Side-chain requirements of a nanobody directed at NlpE

An aspartate in a short loop between two cysteines marks the site considered here on the copper resistance protein NlpE from Pasteurellaceae. Nearby lie strands and loops that mix aromatic, aliphatic and charged side chains. All structures and outcomes below are computed predictions, and none has been confirmed by experiment.

The target sequence, possibly a single domain of the protein, is: MKKLTLIALATILSACSMLQQKTVSGTYQGTLPCADCEKIEAKLELNNDGTYQYSTIYHKNKEQHPFIEKGTYSWDANKSGVIRLINSDNIAIKVADTYAEFCDASGNTINSKKLNYKLQKVVQ

The starting nanobody is: QLQLVESGGGLVQAGGSMRLSCAASRNIGPYSIGWHRQAPGKQRELVAKIFRGITDYADSVKGRFTISRDNTKNTVYLQMNSLKVEDTAVYYCAAVYLDPDSTYWGQGTQVTVSS

Co-folded model of the target and the binder:
Amino acid sequence: MKKLTLIALATILSACSMLQQKTVSGTYQGTLPCADCEKIEAKLELNNDGTYQYSTIYHKNKEQHPFIEKGTYSWDANKSGVIRLINSDNIAIKVADTYAEFCDASGNTINSKKLNYKLQKVVQ
Amino acid sequence: QLQLVESGGGLVQAGGSMRLSCAASRNIGPYSIGWHRQAPGKQRELVAKIFRGITDYADSVKGRFTISRDNTKNTVYLQMNSLKVEDTAVYYCAAVYLDPDSTYWGQGTQVTVSS
């Protein structure tokens, strides 16, 4: 009884940890607003080992400018559900079950009626 | 929090040259960095901007001004050549990321071009 209870509790804690990692890890893509260009096509790959790849195509003056950034991410100390891309100028991203939402520099969501800062999680 | 500090302003003769610097407190790689200026009695205007090596200039400064970035020093420069009296203004460094309403501004540096 007590041993089965401890095993069940440990299994539940392990499942929660695995679900947390699965929720964060994945590929997120879409289009981001650009303050200084027409749009940003973005792909964010979050890996279980705490690494990322952030691939972007900036559309400016009818030209396309691709960039690839790699590094590690960590959880923000003060903002629940927010990660920081350490090697991409500490960019703040709120990660939910089905999307990754780009935040302002303080880690707050950018509430806009017309602009979308969410990348959708790819099912593949 | 991102902080921007301009330097290099002052008095210069028409036809002369001056270099402005904008030092950032953190890595600015993904930011668009620009120089704006505000002459007395005028609205603030964009002078030059640089985004990941892509540069844009106001028509009034093309061929005379050059913007550049040194990411290892977190610094953006404005080289100003063939200065004219109408270039007299307070020059501001600005940084913007995704939202144009979330622009970071420096305090400004005065550039005065004497005839």
């Amino acid at each position: 009884m007590k041993k089965l209870t401890l095993i069940a509790l440990a299994t539940i804690l392990s499942a929660c940890s695995m679900l947390q990692q699965k929720t964060v890890s994945g590929t997120y893509q879409g289009t981001l607003p650009c303050a200084d260009c027409e749009k940003i096509e973005a792909k964010l790959e979050l890996n279980n080992d705490g690494t990322y790849q952030y691939s972007t195509i900036y559309h400016k003056n009818k030209e396309q400018h691709p960039f690839i950034e790699k590094g590690t991410y960590s959880w923000d100390a003060n903002k629940s559900g927010v990660i920081r891309l350490i090697n991409s100028d500490n960019i703040a991203i709120k990660v939910a079950d089905t999307y990754a939402e780009f935040c302002d520099a303080s880690g707050n969501t950018i509430n806009s009626k017309k602009l979308n800062y969410k990348l959708q999680k790819v099912v593949q | 929090q991102l902080q921007l500090v301009e330097s290099g302003g002052g008095l210069v003769q028409a036809g002369g040259s001056m270099r402005l610097s904008c030092a950032a407190s953190r890595n600015i790689g993904p930011y668009s960095i620009g120089w704006h200026r505000q002459a007395p009695g005028k609205q603030r205007e964009l002078v030059a901007k640089i985004f990941r090596g892509i540069t844009d200039y106001a028509d009034s400064v093309k061929g005379r001004f050059t913007i550049s970035r040194d990411n290892t020093k977190n610094t953006v420069y404005l080289q100003m050549n063939s200065l004219k009296v109408e270039d007299t203004a307070v020059y501001y460094c600005a940084a913007v990321y995704l939202d144009p309403d979330s622009t970071y501004w420096g305090q400004g540096t005065q550039v005065t071009v004497s005839s």

Numbering runs sequentially along each chain and follows no antibody scheme. Each round makes its replacements in the incumbent, the best design so far, and is judged against it.

The first round makes Lys49Tyr in CDR2, and predicted affinity falls. The lysine forms a salt bridge with the target's loop aspartate, Asp36, despite lying near the like charge of target Lys60. The variant cannot be placed reliably, so loss of the bridge is only a plausible explanation.

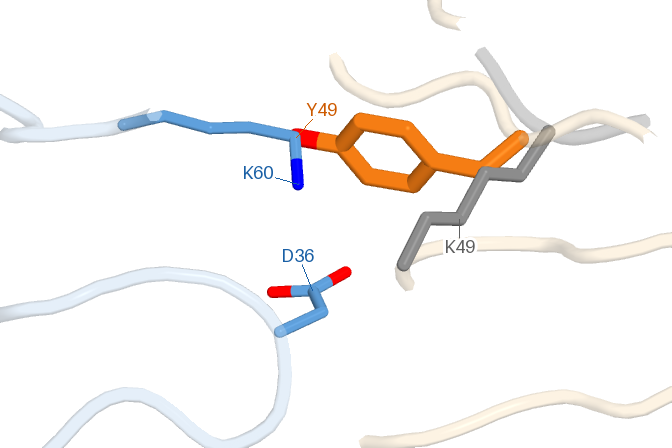
Lys49Tyr, with the old side chain in gray, the new one in orange, and target Asp36 and Lys60 in blue. Each close-up shows one of several predicted models, with close polar atoms joined by dashes; a bond that most other predictions lack is treated as absent in the text.

Ile54Ser, also in CDR2, is disfavored by the calculation. Isoleucine rests against target Lys60 and His65, whereas serine only grazes Lys60. The small polar side chain probably leaves the lysine's hydrocarbon stem and the histidine ring uncovered.

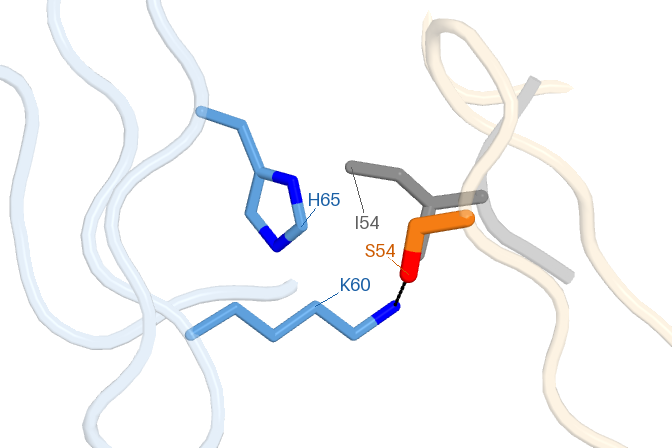
Ile54Ser beside target Lys60 and His65.

With Pro30Leu/Ile33Val in CDR1, predicted affinity rises sharply, and the variant becomes the incumbent. Leu30 keeps the proline's contacts with target Asp89 and Ile91 and extends to Glu69 and Ser88. Its backbone also hydrogen-bonds to Asp89, as does that of binder Gly29. Removing proline frees an amide and relaxes the backbone, which may let the two loops fit together. Position 33 has no lasting target contact in either form, making Leu30 the likelier contributor, although the pair is not separated.

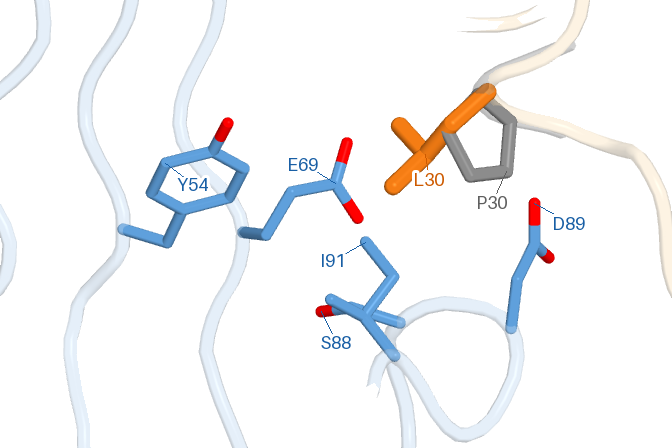
Pro30Leu among target Tyr54, Glu69, Ser88, Asp89 and Ile91.

Round four introduces Leu98Asp in CDR3, and the calculation strongly disfavors it. Leucine lies against the rings of target Phe102 and Tyr117. The variant has no dependable pose, but a carboxylate would presumably be costly to strip of water on so hydrophobic a surface.

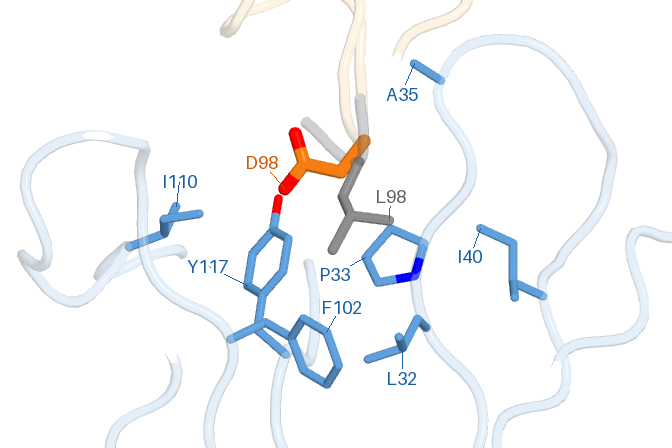
Leu98Asp laid onto the earlier design's pose, near target Phe102, Ile110 and Tyr117.

Phe51Leu in CDR2 is strongly favored by the calculation and is carried forward. Phenylalanine contacts target Tyr58 and Phe67, while leucine keeps Tyr58 and exchanges Phe67 for Asp36. The neighboring binder Arg52 also regains contact with Tyr58. A smaller, branched side chain appears to fit better between the cysteine loop and the strand.

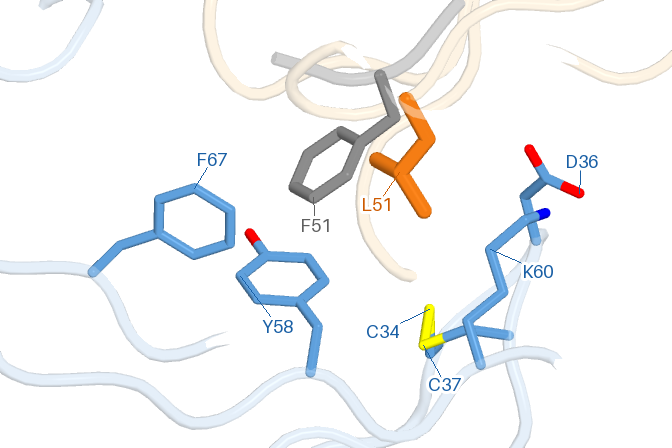
Phe51Leu with target Asp36, Cys37, Tyr58 and Phe67.

Ile28Phe in CDR1 leaves predicted affinity about level, and the incumbent stands. Isoleucine only brushes target Asp89. Phenylalanine hydrogen-bonds to it through the backbone, but the added ring finds no surface to lie on.

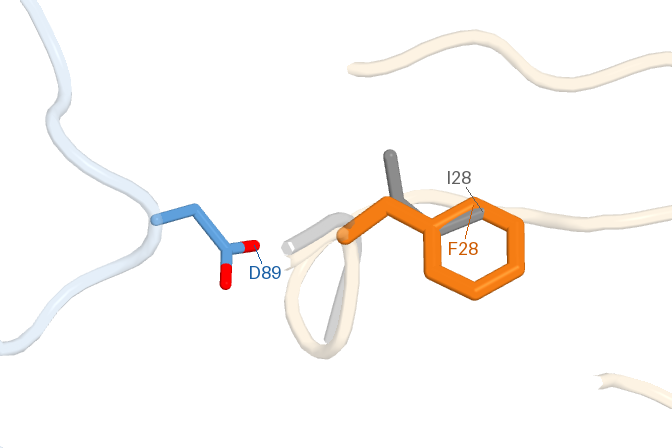
Ile28Phe next to target Asp89.

Round seven combines Arg52Thr/Leu98Ile, in CDR2 and CDR3, and predicted affinity falls steeply. Threonine retains target Tyr58 but gives up the arginine's contact with Phe67 and its salt bridge to Glu69. Ile98 still meets target Phe102 and Tyr117 and adds Ile110. The lost bridge is the more visible cost, though isoleucine's different branching may share responsibility.

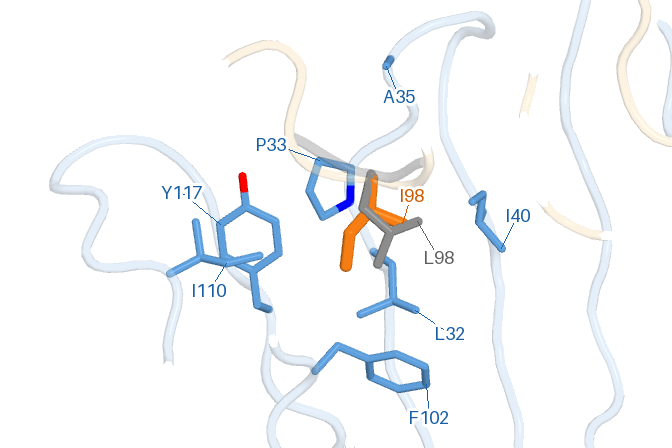
Leu98Ile near target Phe102, Ile110 and Tyr117.

The calculation disfavors Leu51Tyr in CDR2. Tyrosine keeps the contact with target Tyr58 but loses Asp36, and the salt bridge from binder Lys49 to Asp36 disappears too. Since both aromatic residues tried here fare worse than leucine, a ring may be too bulky for the preferred arrangement around the aspartate.

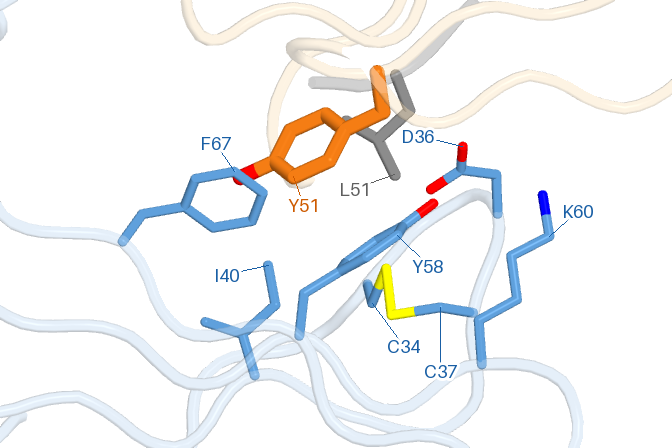
Leu51Tyr amid target Asp36, Cys37, Tyr58 and Phe67.

Arg26Lys/Ile28Tyr in CDR1 makes little difference to predicted affinity and is not retained. Arginine hydrogen-bonds to the backbone of target Asn90 and Ala105 but sits near the positive charge of Arg84. Lysine merely skims Ala105, so an attraction and a repulsion may be lost together. Tyr28, like isoleucine, hardly reaches target Asp89.

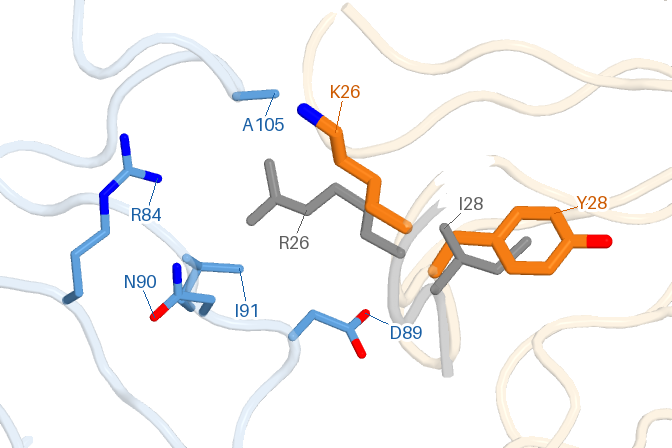
Arg26Lys/Ile28Tyr with target Arg84, Asp89, Asn90 and Ala105.

In round ten, Tyr31Lys/Asp99Phe alters CDR1 and CDR3, and predicted affinity falls markedly. Tyr31 makes only glancing contact with target Asp89 and Ala105, whereas lysine forms a salt bridge to Asp89. Phe99 keeps the aspartate's contacts with target Ile110 and Tyr117, loses its hydrogen bond to Tyr117, and meets the acidic Asp104. Trading a polar bond for a ring beside a carboxylate may be costly, but neither replacement is isolated. A new salt bridge evidently guarantees no overall gain.

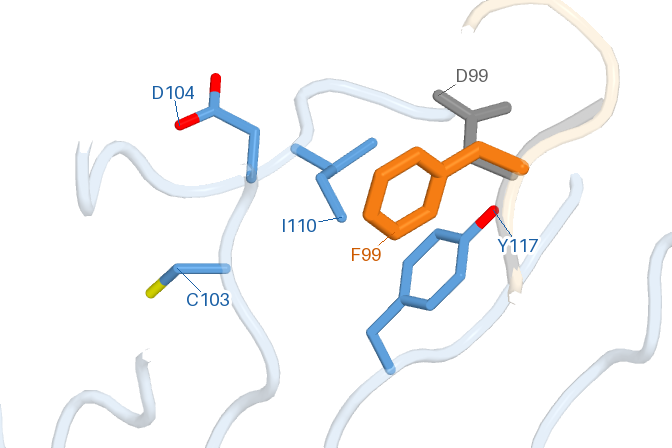
Asp99Phe beside target Cys103, Asp104, Ile110 and Tyr117.

Tyr97Phe in CDR3 is neither favored nor disfavored, so tyrosine stays. Removing the hydroxyl removes a hydrogen bond to target Tyr54, while the ring remains on Ile91 and gains Phe102. Either the bond is worth little or the added packing compensates.

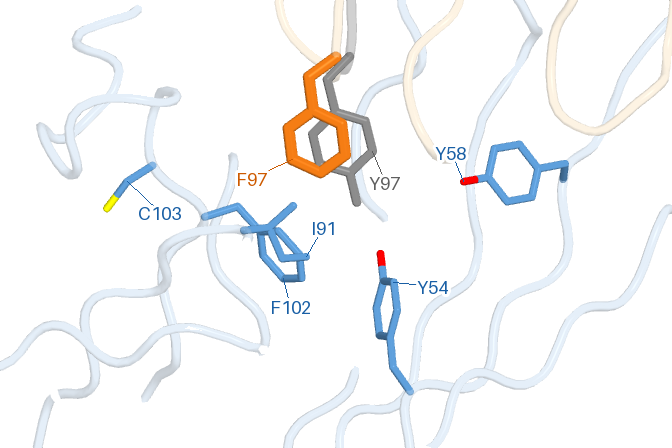
Tyr97Phe among target Tyr54, Ile91 and Phe102.

Round twelve makes Gly53Thr in CDR2, and predicted affinity rises, giving a new incumbent. Glycine has no persistent target contact, and threonine only grazes target Phe67. Elsewhere, binder Leu51 reaches target Cys37, binder Arg52 hydrogen-bonds to target Tyr58, and the backbone of binder Leu98 bonds to target Tyr117, although binder Tyr97 loses its hydrogen bond. The benefit seems indirect, perhaps because threonine restricts a flexible turn and positions its neighbors.

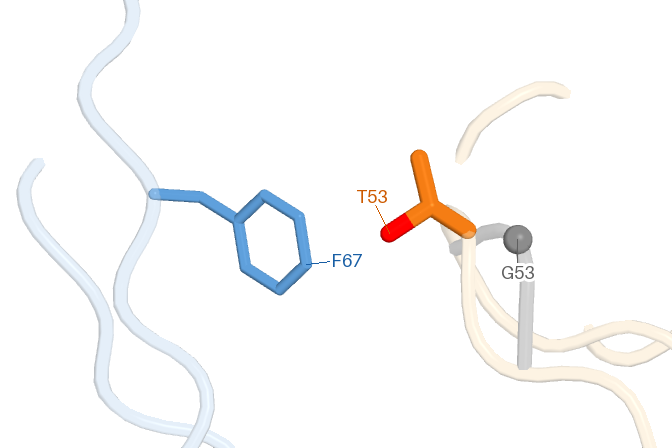
Gly53Thr next to target Phe67.

With Val96Thr in CDR3, predicted affinity is essentially unchanged, and valine is kept. The two side chains have nearly the same shape and both rest on target Ala35, suggesting that this contact tolerates a hydroxyl in place of a methyl group.

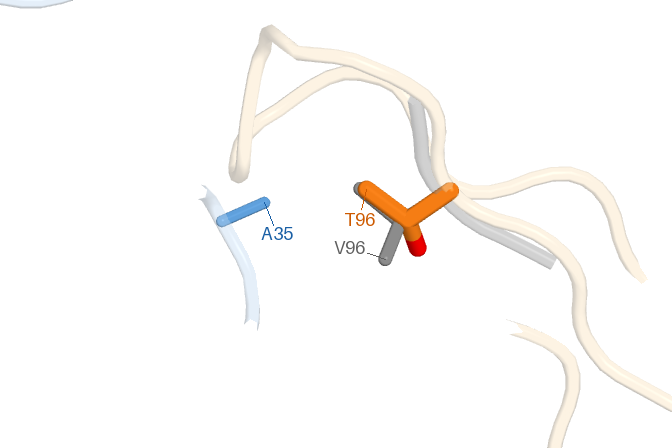
Val96Thr beside target Ala35.

Leu30Pro/Thr53Gly restores two starting residues and is strongly disfavored by the calculation. Proline still contacts target Asp89 and Ile91 but loses Ser88, and the backbone bonds from binder positions 29 and 30 to Asp89 both vanish. Glycine gives up the light touch on target Phe67. Because binder Val33 remains, the result is consistent with Leu30 driving the gain in round three, though part of this loss probably belongs to position 53.

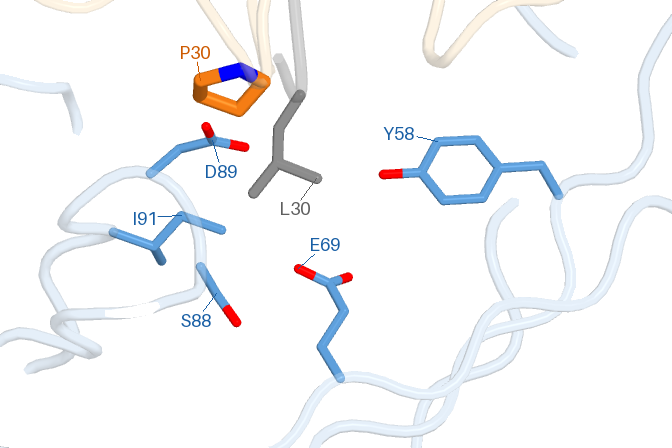
Leu30Pro with target Glu69, Ser88, Asp89 and Ile91.

Round fifteen pairs Ile28Lys/Asp99Phe across CDR1 and CDR3, and predicted affinity falls sharply. The nanobody shifts on the target. Position 28 stays at the fringe of target Asp89, while position 99 leaves target Ile110 for Pro33, Phe102 and Tyr117, and binder Arg26 and Asn27 lose contacts. The ring may find hydrophobic partners at the expense of CDR1. Phe99 is now common to two large losses, which casts suspicion on it without isolating it.

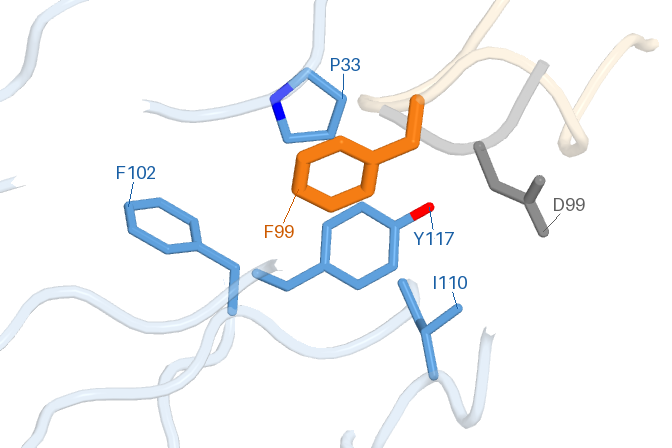
Asp99Phe among target Pro33, Phe102, Ile110 and Tyr117.

Arg52Pro in CDR2 is disfavored by the calculation. Proline preserves the packing against target Tyr58 and Phe67, but cannot supply the arginine's hydrogen bond to Tyr58 or its salt bridge to Glu69. Together with the threonine variant, this suggests that the position needs its polar interactions as well as its packing.

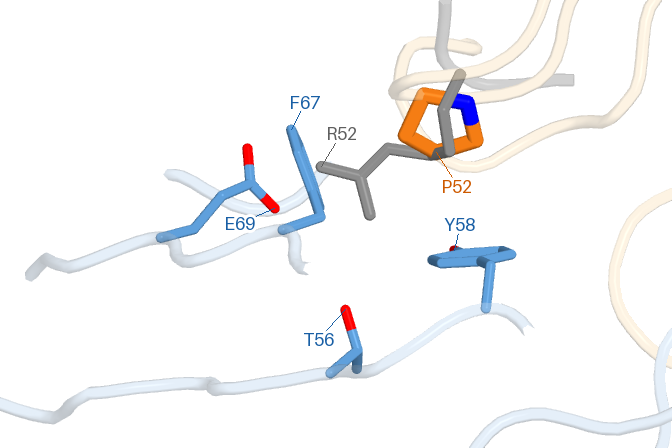
Arg52Pro facing target Thr56, Tyr58, Phe67 and Glu69.

With Asn27Tyr/Ile28Asp in CDR1, predicted affinity falls a long way. The binder moves, and Tyr27 scarcely meets target Asp89, against which asparagine had rested. Position 28 passes from the edge of Asp89 onto the hydrophobic target Ile91. Binder Gly29 and Leu30 both lose their backbone bonds to Asp89. Tyrosine's bulk, repulsion between the aspartates, or both could dislodge the loop.

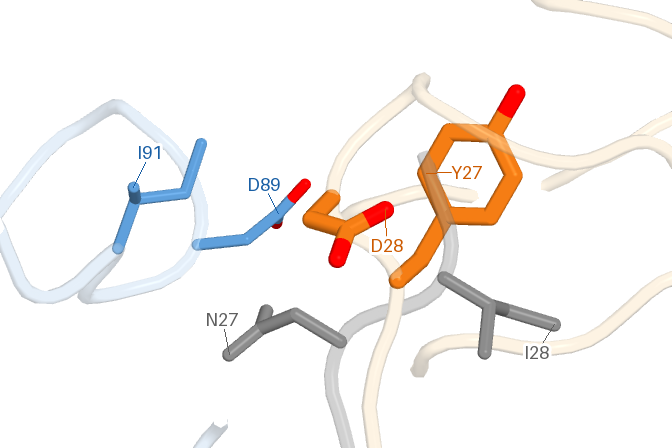
Asn27Tyr/Ile28Asp near target Asp89 and Ile91, with the old binder laid onto the new pose.

The calculation is indifferent to Gly29Ala in CDR1, and glycine remains. Alanine makes the same backbone hydrogen bond to target Asp89, so the methyl group appears to be accommodated. Binder Arg26 and Pro100 lose some contacts without evident net cost.

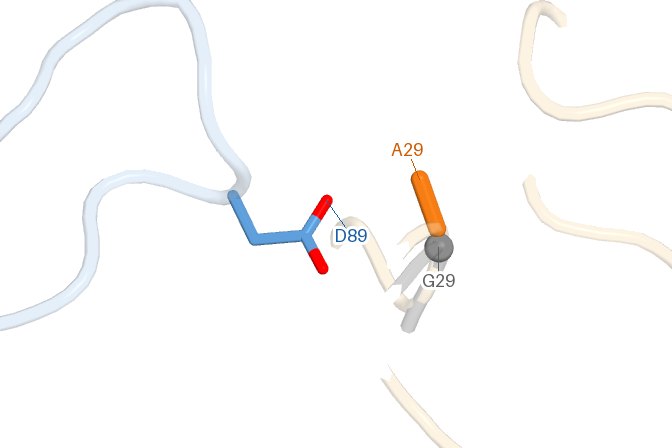
Gly29Ala beside target Asp89.

Ile28Val, in the same loop, leaves predicted affinity about where it was and is not adopted. Both residues lie at the margin of target Asp89, so shortening the side chain removes little from the interface.

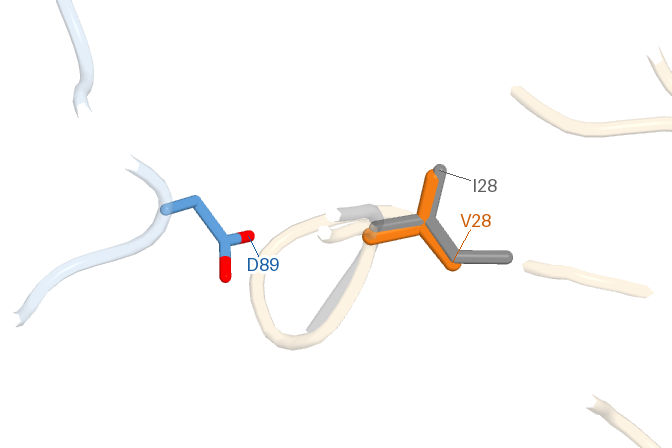
Ile28Val near target Asp89.

The best design overall is the incumbent from round twelve, which carries Pro30Leu/Ile33Val/Phe51Leu/Gly53Thr. Its interface is modelled with confidence, and its predicted affinity is far above that of the starting nanobody.

Its sequence is: QLQLVESGGGLVQAGGSMRLSCAASRNIGLYSVGWHRQAPGKQRELVAKILRTITDYADSVKGRFTISRDNTKNTVYLQMNSLKVEDTAVYYCAAVYLDPDSTYWGQGTQVTVSS

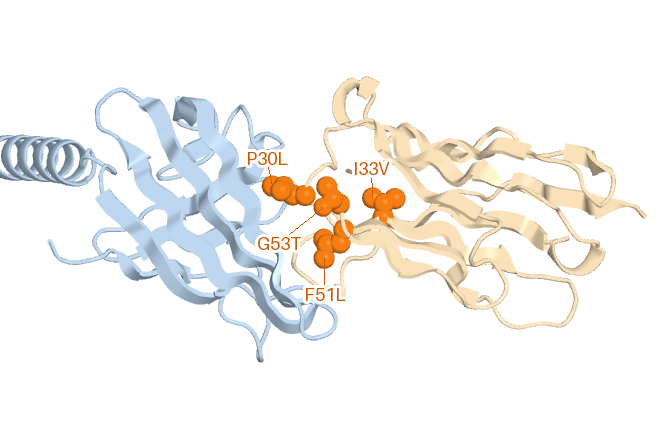
The whole final complex, with the target in pale blue, the binder in pale orange, and the side chains that differ from the start as orange spheres.

The predictions favor a binder that engages this target with all three loops. In CDR1, they favor leucine over proline at position 30, against target Ser88, Asp89 and Ile91, with the backbone at positions 29 and 30 free to bond to Asp89. In CDR2, they favor Lys49 opposite target Asp36 and Arg52 opposite target Glu69 and Tyr58. These charges are accompanied by an aliphatic Leu51 beside the cysteine loop, threonine in preference to glycine at 53, and a hydrophobic Ile54 over target Lys60 and His65. In CDR3, they favor leucine at 98 on target Phe102 and Tyr117.

There is latitude for uncharged hydrophobic or aromatic residues at binder position 28, and for conservative replacements at 29, 96 and 97. The predictions argue against tyrosine at 49, an aromatic ring at 51, proline at 52, serine at 54 and an acid at 98. On the less direct evidence of paired replacements, they also discourage phenylalanine at 99 and the combination of a bulky residue at 27 with an acid at 28.